Designing a minibinder for an Arthrobacter Clp R domain-containing protein

The target is a Clp R domain-containing protein from Arthrobacter: MFERFAPSARETVTSAVHEAQIRGDRRIGTDHLFIGMLHDQEIVDALGVTLRHALDVDADLDSTALRAIGLNISGAASAWSTPPRMSRTAFSTGAKNVMRSALATAVASHSGTIKVHHIAVALLRLKAPDPAAALAAGLGIDATEAIAKLTRSEAA

The starting binder, and first reference, is: MSAKFKKILDKLMDVLLDKWAIYLAESNSSDDDDDDDDDDDEYEEAGLSAESMMDIYMDIPAKGDIEALKKMLKKFSKTDPEIKELYEELLQ

Backbone model:
């Protein structure tokens, strides 16, 4: 088990991998990490959103993107698309950058572990057109206010 | 820390994250009903090794310890071609 990841930070990553796998996505993106961190109640409270709400917004963003390119697939495609057994699961470049930023923050604050709020701050700093930034915008999150809340909590 | 040391650390993190993702994806999809009486499994050991390597990796940036990085890369290069490439790059 990763001793350097607090339980909730490890759960964030495990849930992100699971979400990508269910969707048949080839890469674990920043949107998957964003959804994964919402399994932690302190993150939910700081952001003022729920896991269910984020999943609904993310599904709407996917449907809107598919309609924009002329594909109108809702639900039925997932029933017909068996996930390929040969697909390799890997983090996107953005998700790797988020994990590196979380590590750097933990080291700078002299934390012995990477905590979920280190990951959350890294995600909230992302800008459009990043998938996590699109999800945060769709949820109506004030990223500056949320970061201030999470950073103040750690400083105490 | 030299630019080469940091470049190799960053590449190692990328490799370990990808191996960790594969390990977690296999664990989640499971077949936990186990036929796990076999012991031919270098692939499963590679997944568990990725988590162990991540624990070791997490100490290296804080200490700037190039000798720990060399030791880790040398150890795991014997069984992992991606790690072997990083080790050879570090020795250049």
């Amino acid at each position: 088990m990763f001793e350097r990841f607090a339980p909730s930070a490890r759960e964030t990553v495990t849930s992100a991998v699971h979400e990508a796998q269910i969707r048949g996505d080839r890469r674990i993106g920043t949107d998957h990490l964003f959804i994964g961190m919402l399994h932690d109640q302190e993150i939910v409270d700081a952001l003022g959103v729920t896991l269910r709400h984020a999943l609904d917004v993310d599904a709407d963003l996917d449907s809107t993107a598919l309609r924009a390119i002329g594909l109108n697939i809702s639900g039925a495609a997932s029933a017909w698309s068996t996930p390929p057994r040969m697909s390799r699961t890997a983090f996107s470049t953005g998700a790797k950058n988020v994990m590196r930023s979380a590590l750097a923050t933990a080291v700078a604050s002299h934390s012995g572990t990477i905590k979920v709020h280190h990951i959350a701050v890294a995600l909230l700093r992302l800008k459009a057109p990043d998938p996590a930034a699109a999800l945060a915008a769709g949820l109506g999150i004030d990223a500056t206010e949320a970061i201030a809340k999470l950073t103040r909590s750690e400083a105490a | 820390m030299s630019a080469k040391f940091k470049k190799i650390l960053d590449k190692l993190m990328d490799v370990l994250l990808d191996k960790w993702a594969i390990y977690l994806a296999e664990s989640n999809s499971s077949d936990d009903d186990d036929d796990d009486d076999d012991d031919d499994d270098e692939y499963e050991e590679a997944g568990l090794s990725a988590e162990s390597m991540m624990d070791i990796y997490m100490d290296i940036p804080a200490k700037g310890d190039i000798e720990a990085l060399k030791k880790m890369l040398k150890k795991f290069s014997k069984t992992d071609p991606e790690i072997k490439e990083l080790y050879e790059e570090l020795l250049q």

Every structure here, and every gain, loss or tie, is estimated by computation rather than measured.

Do Leu24Phe, Ala25Leu, Ala50Gly and Ala62Gly undermine what the reference does well against the target? Yes, predicted binding falls. Binder Leu24 originally rests against target Val13 and Val17, and the backbone of binder Ala25 hydrogen-bonds to target Gln21. The variant cannot be placed reliably, so its contacts are unknown. Larger side chains may crowd the first helix's interface, and glycines may loosen the second helix.

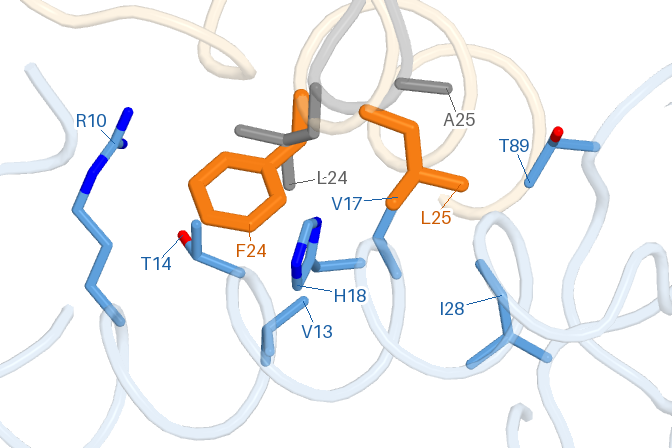
Leu24Phe and Ala25Leu are laid onto the earlier pose near target Val13 and Val17, with old side chains gray, new ones orange and target residues blue. Only one of the repeated predictions is pictured each time, with dashes for its possible hydrogen bonds; only those that persist from model to model count as bonds in the text.

Is Asp14Trp an improvement over the reference? No, it is predicted to be a step backward. In the first helix, binder Asp14 lies against target Lys96 and forms a salt bridge with target Arg100. Tryptophan yields no dependable pose, but a bulky, neutral ring plausibly suits this basic patch less than a small acid does. The starting design remains the reference.

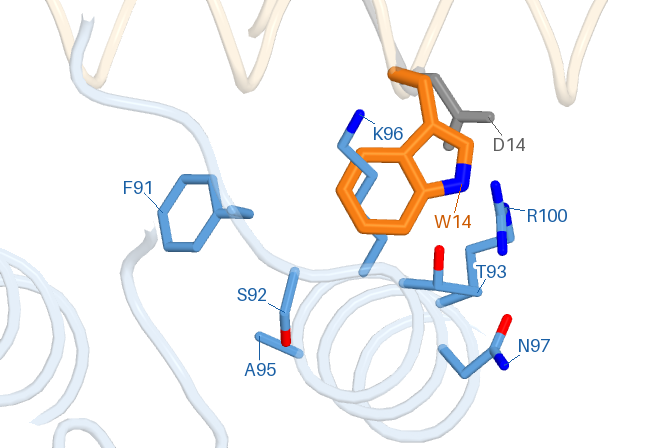
Asp14Trp is laid onto the earlier pose beside target Lys96 and Arg100.

Which direction does modelled binding move with Lys19Asn and Met58Tyr? Upward, and both changes are kept. In the second helix, binder Tyr58 retains methionine's contacts with target Arg4, Leu103 and Ile114, reaches target Val107 and Gly112, and hydrogen-bonds to that glycine's backbone. Binder position 19 has no lasting contact either way, so the hydroxyl-tipped ring is the likelier contributor, though it is not tested alone. The gain comes despite binder Lys63 now lying near the similarly charged target Arg4.

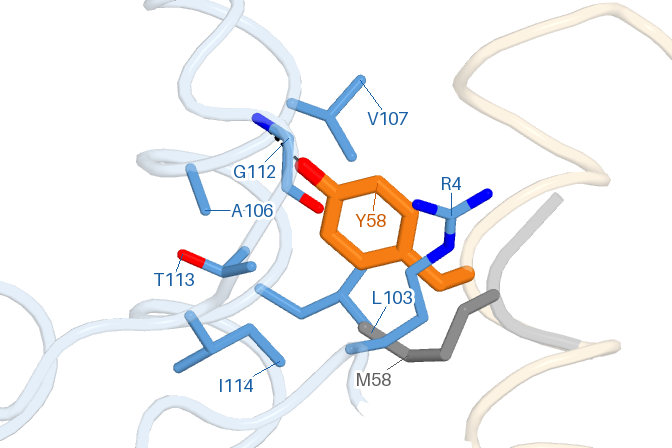
Met58Tyr is shown among target Arg4, Leu103, Val107, Gly112 and Ile114.

Does Met54Leu give the target a stronger partner than the reference? Yes, a stronger one is predicted, and it becomes the reference. Binder Met54, in the second helix, touches target Phe5, whereas leucine meets target Phe2 as well. Its compact, branched shape seems to fit these aromatic rings well enough to outweigh a lost contact between binder Met13 and target Met99.

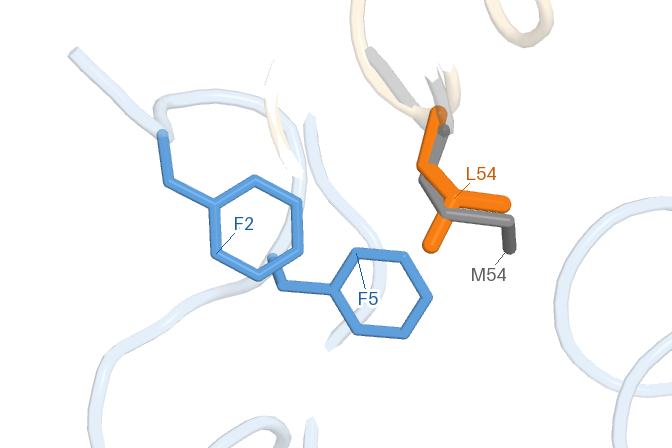
Met54Leu appears beside target Phe2 and Phe5.

Are Asn28Leu and Glu51Tyr expected to increase affinity? No, a large decrease is expected, and the reference stands. Binder position 28 trades a hydrogen bond with target Gln21 for packing against target Val17 and His18. Binder position 51 stays against target Phe2 but gives up its salt bridge to target Arg10. Elsewhere, binder Asp10 stops packing against target Arg100. The lost polar pairings may matter, but the cost cannot be assigned to either change.

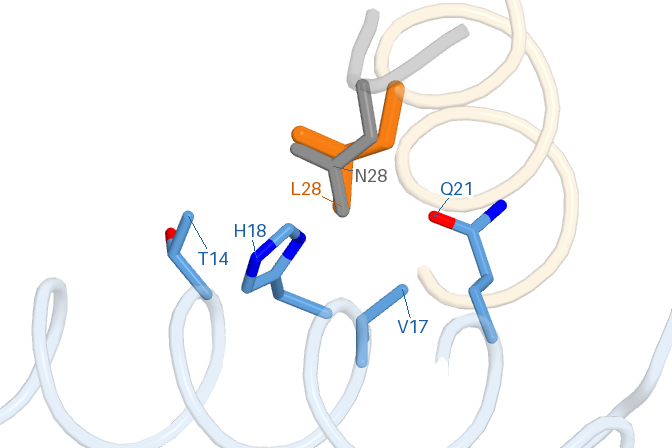
Asn28Leu is shown with target Thr14, Val17, His18 and Gln21.

Do Tyr23Phe and Glu51Asp undermine the reference's predicted binding? Yes, severely, and neither is kept. Binder Tyr23 has no regular contact with the target, while binder Glu51 meets target Phe2 and Arg10. Aspartate preserves the charge but may be too short to reach them. That remains a guess, since the variant's placement is uncertain and the changes come together.

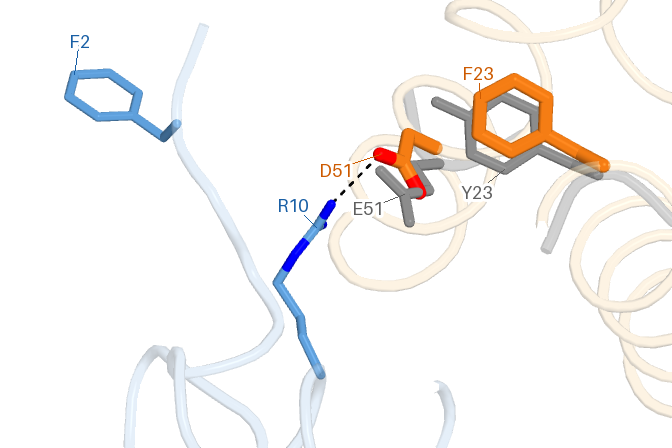
Glu51Asp and Tyr23Phe are drawn with target Phe2 and Arg10.

Is the variant with Glu51Tyr and Pro61Tyr an improvement over the reference? Yes, a predicted improvement, and both changes go forward. Binder Tyr51 lies against target Phe2 and Arg10, so the former salt bridge is dispensable here. Farther along the second helix, binder Pro61 only grazes target Leu103 and Val107, whereas tyrosine settles against both and target Ala104. Covering this nonpolar patch, and perhaps relieving the helix of a proline, could explain the gain. Glu51Tyr fares very differently alongside Asn28Leu, so the accompanying change matters.

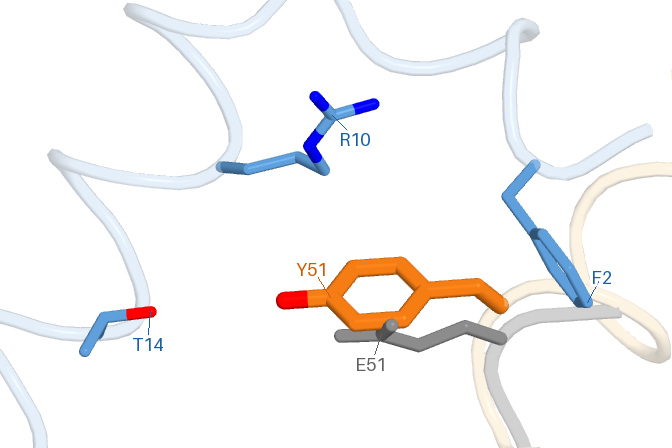
Glu51Tyr appears near target Phe2, Arg10 and Thr14.

Which direction does computed binding move with Lys74Glu? Nowhere; it stays about flat, and the reference keeps its lysine. Binder position 74 lies in the third helix, where neither side chain steadily touches the target, which probably explains why reversing the charge matters so little.

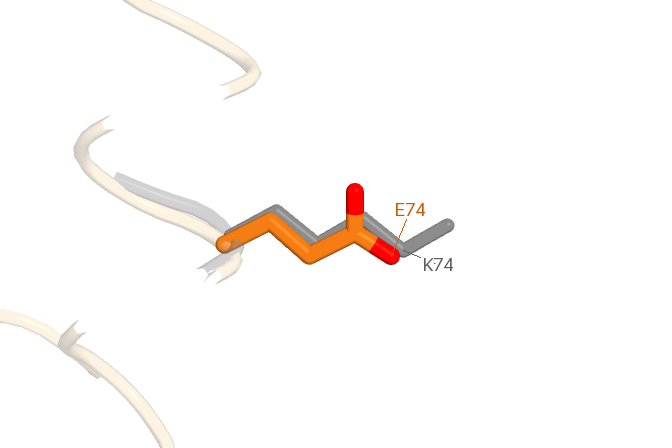
Lys74Glu is shown with no target residue close enough to draw.

Do Tyr57Ile and Tyr58Trp give the target a stronger partner? No, a weaker one is predicted, so both tyrosines stay. Isoleucine at binder position 57 loses contact with target Leu103. Binder Trp58 reaches target Ala106 and Thr113, but it too leaves Leu103, and it lacks the hydrogen bond to the backbone of target Gly112. Binder Tyr61 also loses target Ala104. The larger ring's new contacts apparently do not repay these combined losses.

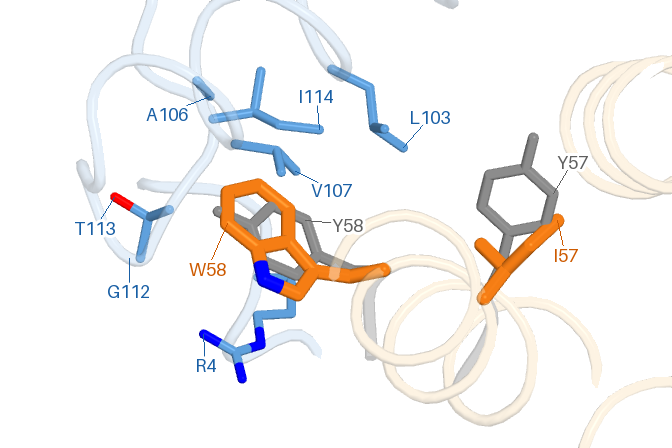
Tyr58Trp and Tyr57Ile are shown around target Leu103, Val107, Gly112 and Ile114.

Is Tyr58Lys expected to increase affinity? No, a steep decrease is expected, and the change is dropped. Binder Lys58 touches target Leu103, Thr113 and Ile114, but forfeits target Arg4, Val107 and Gly112, including the backbone hydrogen bond. A flexible chain probably covers this surface less well than a ring, and its positive charge may be unwelcome near target Arg4. This single change gives direct support for tyrosine here.

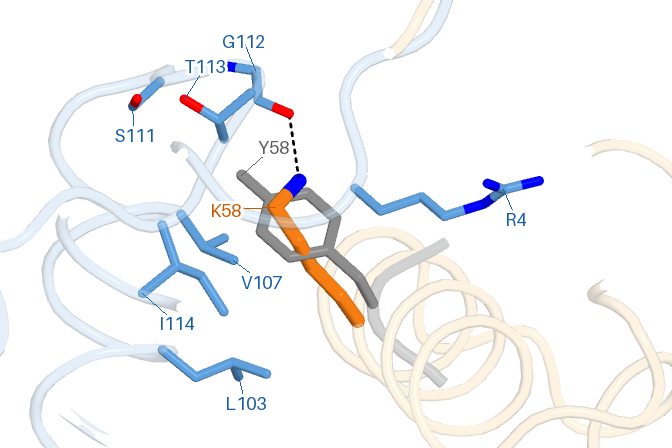
Tyr58Lys appears among target Arg4, Leu103, Val107, Thr113 and Ile114.

Do Leu17Val, Asp18Tyr, Asn28Ser and Asp55Trp undermine what the reference does well? Yes, predicted binding drops sharply, and all are discarded. In the reference, binder Leu17 nestles against target Phe91, Lys96 and Met99, while binder Asp18 pairs with that lysine and hydrogen-bonds to the Phe91 backbone. Binder Asn28 bonds to target Gln21, and binder Asp55 to the target backbone from Phe2 to Arg4. No trustworthy pose emerges for the variant, so any of these interactions might be the costly one to disturb.

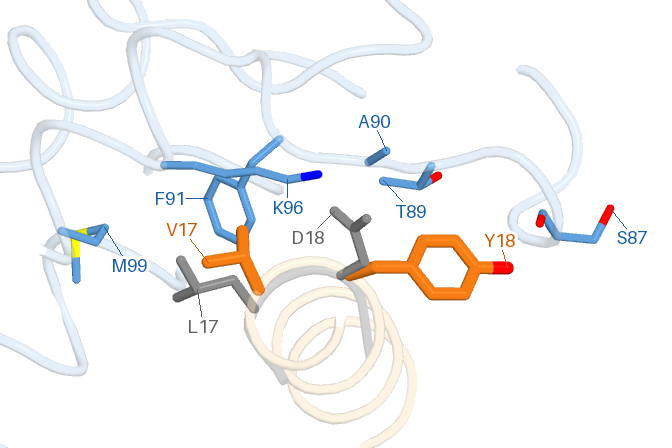
Asp18Tyr and Leu17Val are laid onto the earlier pose near target Phe91, Lys96 and Met99.

Is the variant with Ala21Asp and Glu26Leu an improvement? No, it is a large predicted setback, and the reference holds. Binder Ala21 sits against target Phe91; aspartate instead forms a salt bridge with target Arg88 and bonds to the backbone of target Thr89. Binder position 26 loses a faint contact with target Met86. Meanwhile, binder Asp10, Met13 and Asp14 lose packing against target Arg100, Leu103 and Lys96, respectively. The new polar contacts seem to come at the expense of the first helix's fit.

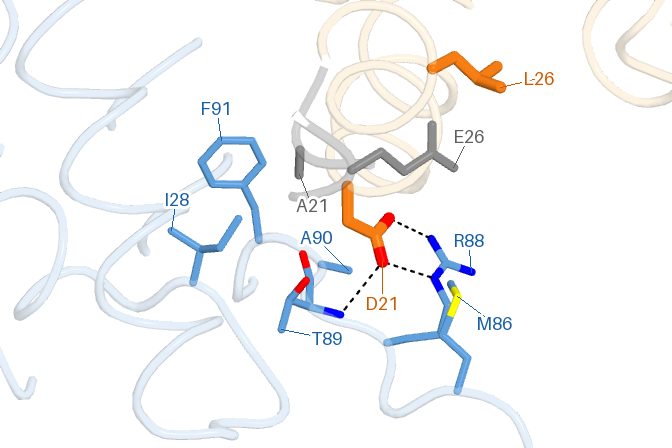
Ala21Asp and Glu26Leu are drawn with target Met86, Arg88, Thr89 and Phe91.

Which direction does predicted binding move with Trp20Arg and Ala25Leu? Far downward, so neither is adopted. Binder Trp20 touches target Phe5 and Val13, and binder Ala25 meets target Gln21 and Thr89. Neither replacement holds a contact, the binder shifts, and its Asp18 and Ala21 lose touch with target Phe91. A charge facing nonpolar residues, extra bulk at a close approach, or both could be responsible.

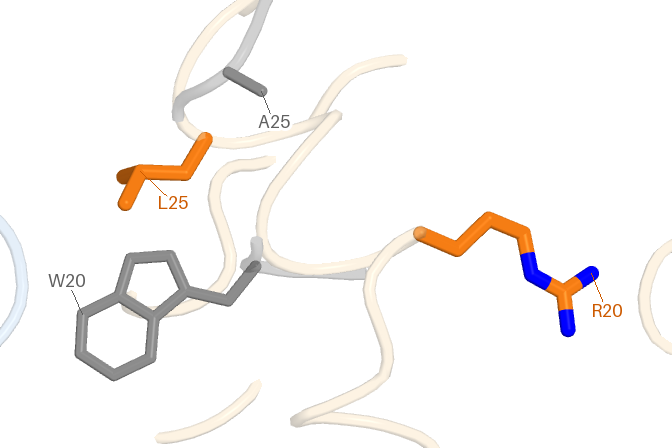
Trp20Arg and Ala25Leu are shown with the old binder laid onto the new pose and no target residue near enough to draw.

Do Asn28Glu and Asp59Gln give the target a stronger partner? No, a much weaker one is predicted, and the reference is unchanged. Binder position 28 loses its hydrogen bond to target Gln21 and merely brushes target His18. Neutral glutamine cannot sustain binder Asp59's salt bridge to target Arg4. Binder Asp18 and Ala25 lose hydrogen bonds too, suggesting that polar anchors on both helices are surrendered for little return.

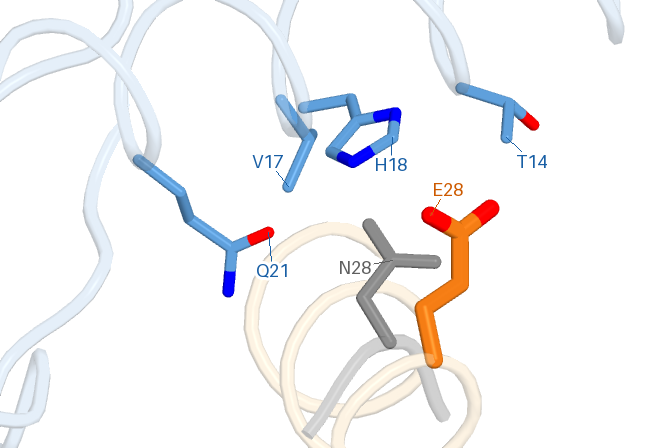
Asn28Glu appears beside target Val17, His18 and Gln21.

Are Asp14Ser, Ala21Ile, Leu24Phe and Asn28Ser expected to increase affinity? No, a large decrease is expected, and none is retained. Binder Ser14 hydrogen-bonds to target Lys96 but lacks the salt bridge to target Arg100. Binder Ile21 and Phe24 abandon target Phe91, Val13 and Val17 for target Arg85, Met86 and Arg88, while binder Ser28 loses target Gln21. The bulkier residues may not fit where the first helix normally rests, though no change is isolated.

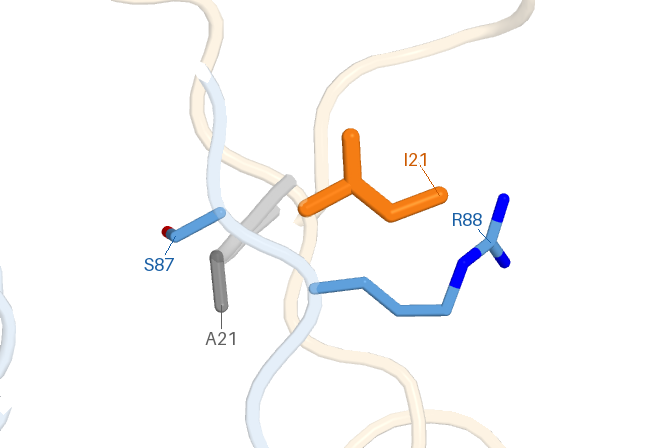
Ala21Ile is shown near target Ser87 and Arg88, with the old binder laid onto the new pose.

Do Met13Phe, Trp20Leu, Asn28Leu and Asp41Lys undermine the reference's predicted binding? No, they build on it, and all are kept. Binder Phe13 adds target Met99 to methionine's contacts with target Arg100 and Leu103, and binder Asp10 gains a salt bridge to that arginine. Binder Leu28 exchanges the bond to target Gln21 for packing against target Thr14, Val17 and His18. Binder Leu20 loses target Phe5 and only skims Val13, while binder position 41 still has no steady contact. Broader nonpolar packing plausibly outweighs the losses, but the credit cannot be divided. Asn28Leu and Glu51Tyr, a poor pair earlier, now coexist, a reversal the contacts do not clearly explain.

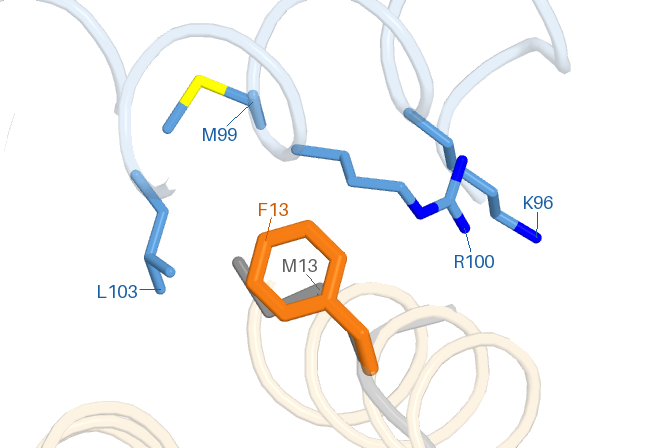
Met13Phe is drawn with target Lys96, Met99, Arg100 and Leu103.

Is Glu45Asn an improvement over the reference? No, it is predicted to be on par, and glutamate stays. Neither residue at this position in the binder's second helix keeps in contact with the target, consistent with the neutral result.

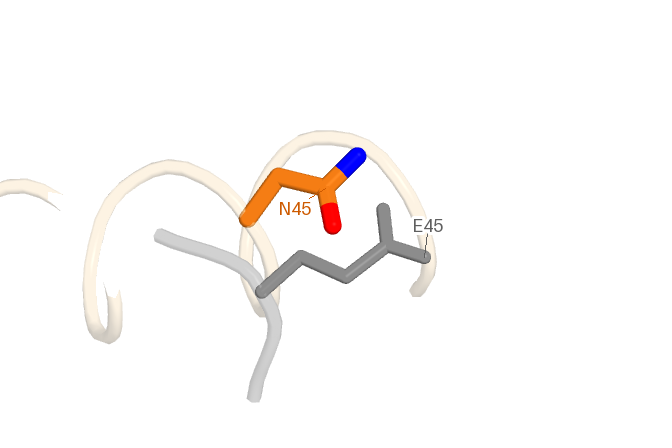
Glu45Asn appears with no target residue close enough to draw.

The best design carries Met13Phe, Lys19Asn, Trp20Leu, Asn28Leu, Asp41Lys, Glu51Tyr, Met54Leu, Met58Tyr and Pro61Tyr. Its interface is modelled with confidence, and it is predicted to bind far better than the starting binder: MSAKFKKILDKLFDVLLDNLAIYLAESLSSDDDDDDDDDDKEYEEAGLSAYSMLDIYYDIYAKGDIEALKKMLKKFSKTDPEIKELYEELLQ

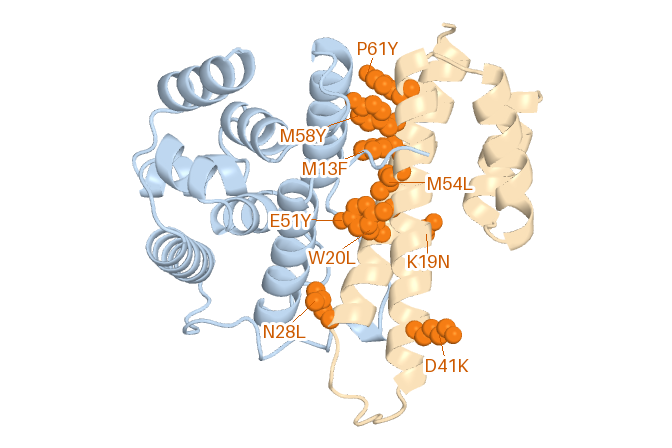
The final complex shows the target in pale blue and the binder in pale orange, with side chains that differ from the start as orange spheres.

Against this target, the predictions favor nonpolar and aromatic side chains along the first two helices, flanked by acids. On the binder's second helix, the clearest evidence supports Leu54, against target Phe5, and Tyr58, spanning target Arg4, Leu103, Val107, Gly112 and Ile114, although its earlier hydrogen bond is absent from the final model. Binder Tyr57 and Tyr61 extend the cover around target Leu103, and binder Tyr51 meets target Phe5 and Arg10. On the first helix, binder Phe13 and Leu17 gather around target Met99, while binder Leu24 and Leu28 lie around target Val17.

The favored acids face the target's basic residues: binder Asp10 and Asp14 at target Arg100, binder Asp18 at target Lys96, and binder Asp55 and Asp59 at target Arg4. The predictions argue against tryptophan at binder position 14 and lysine at 58. Less certainly, because the changes come in groups, they favor keeping alanine at binder positions 21 and 25, avoiding phenylalanine at 24, and preserving the aspartates at 18, 55 and 59.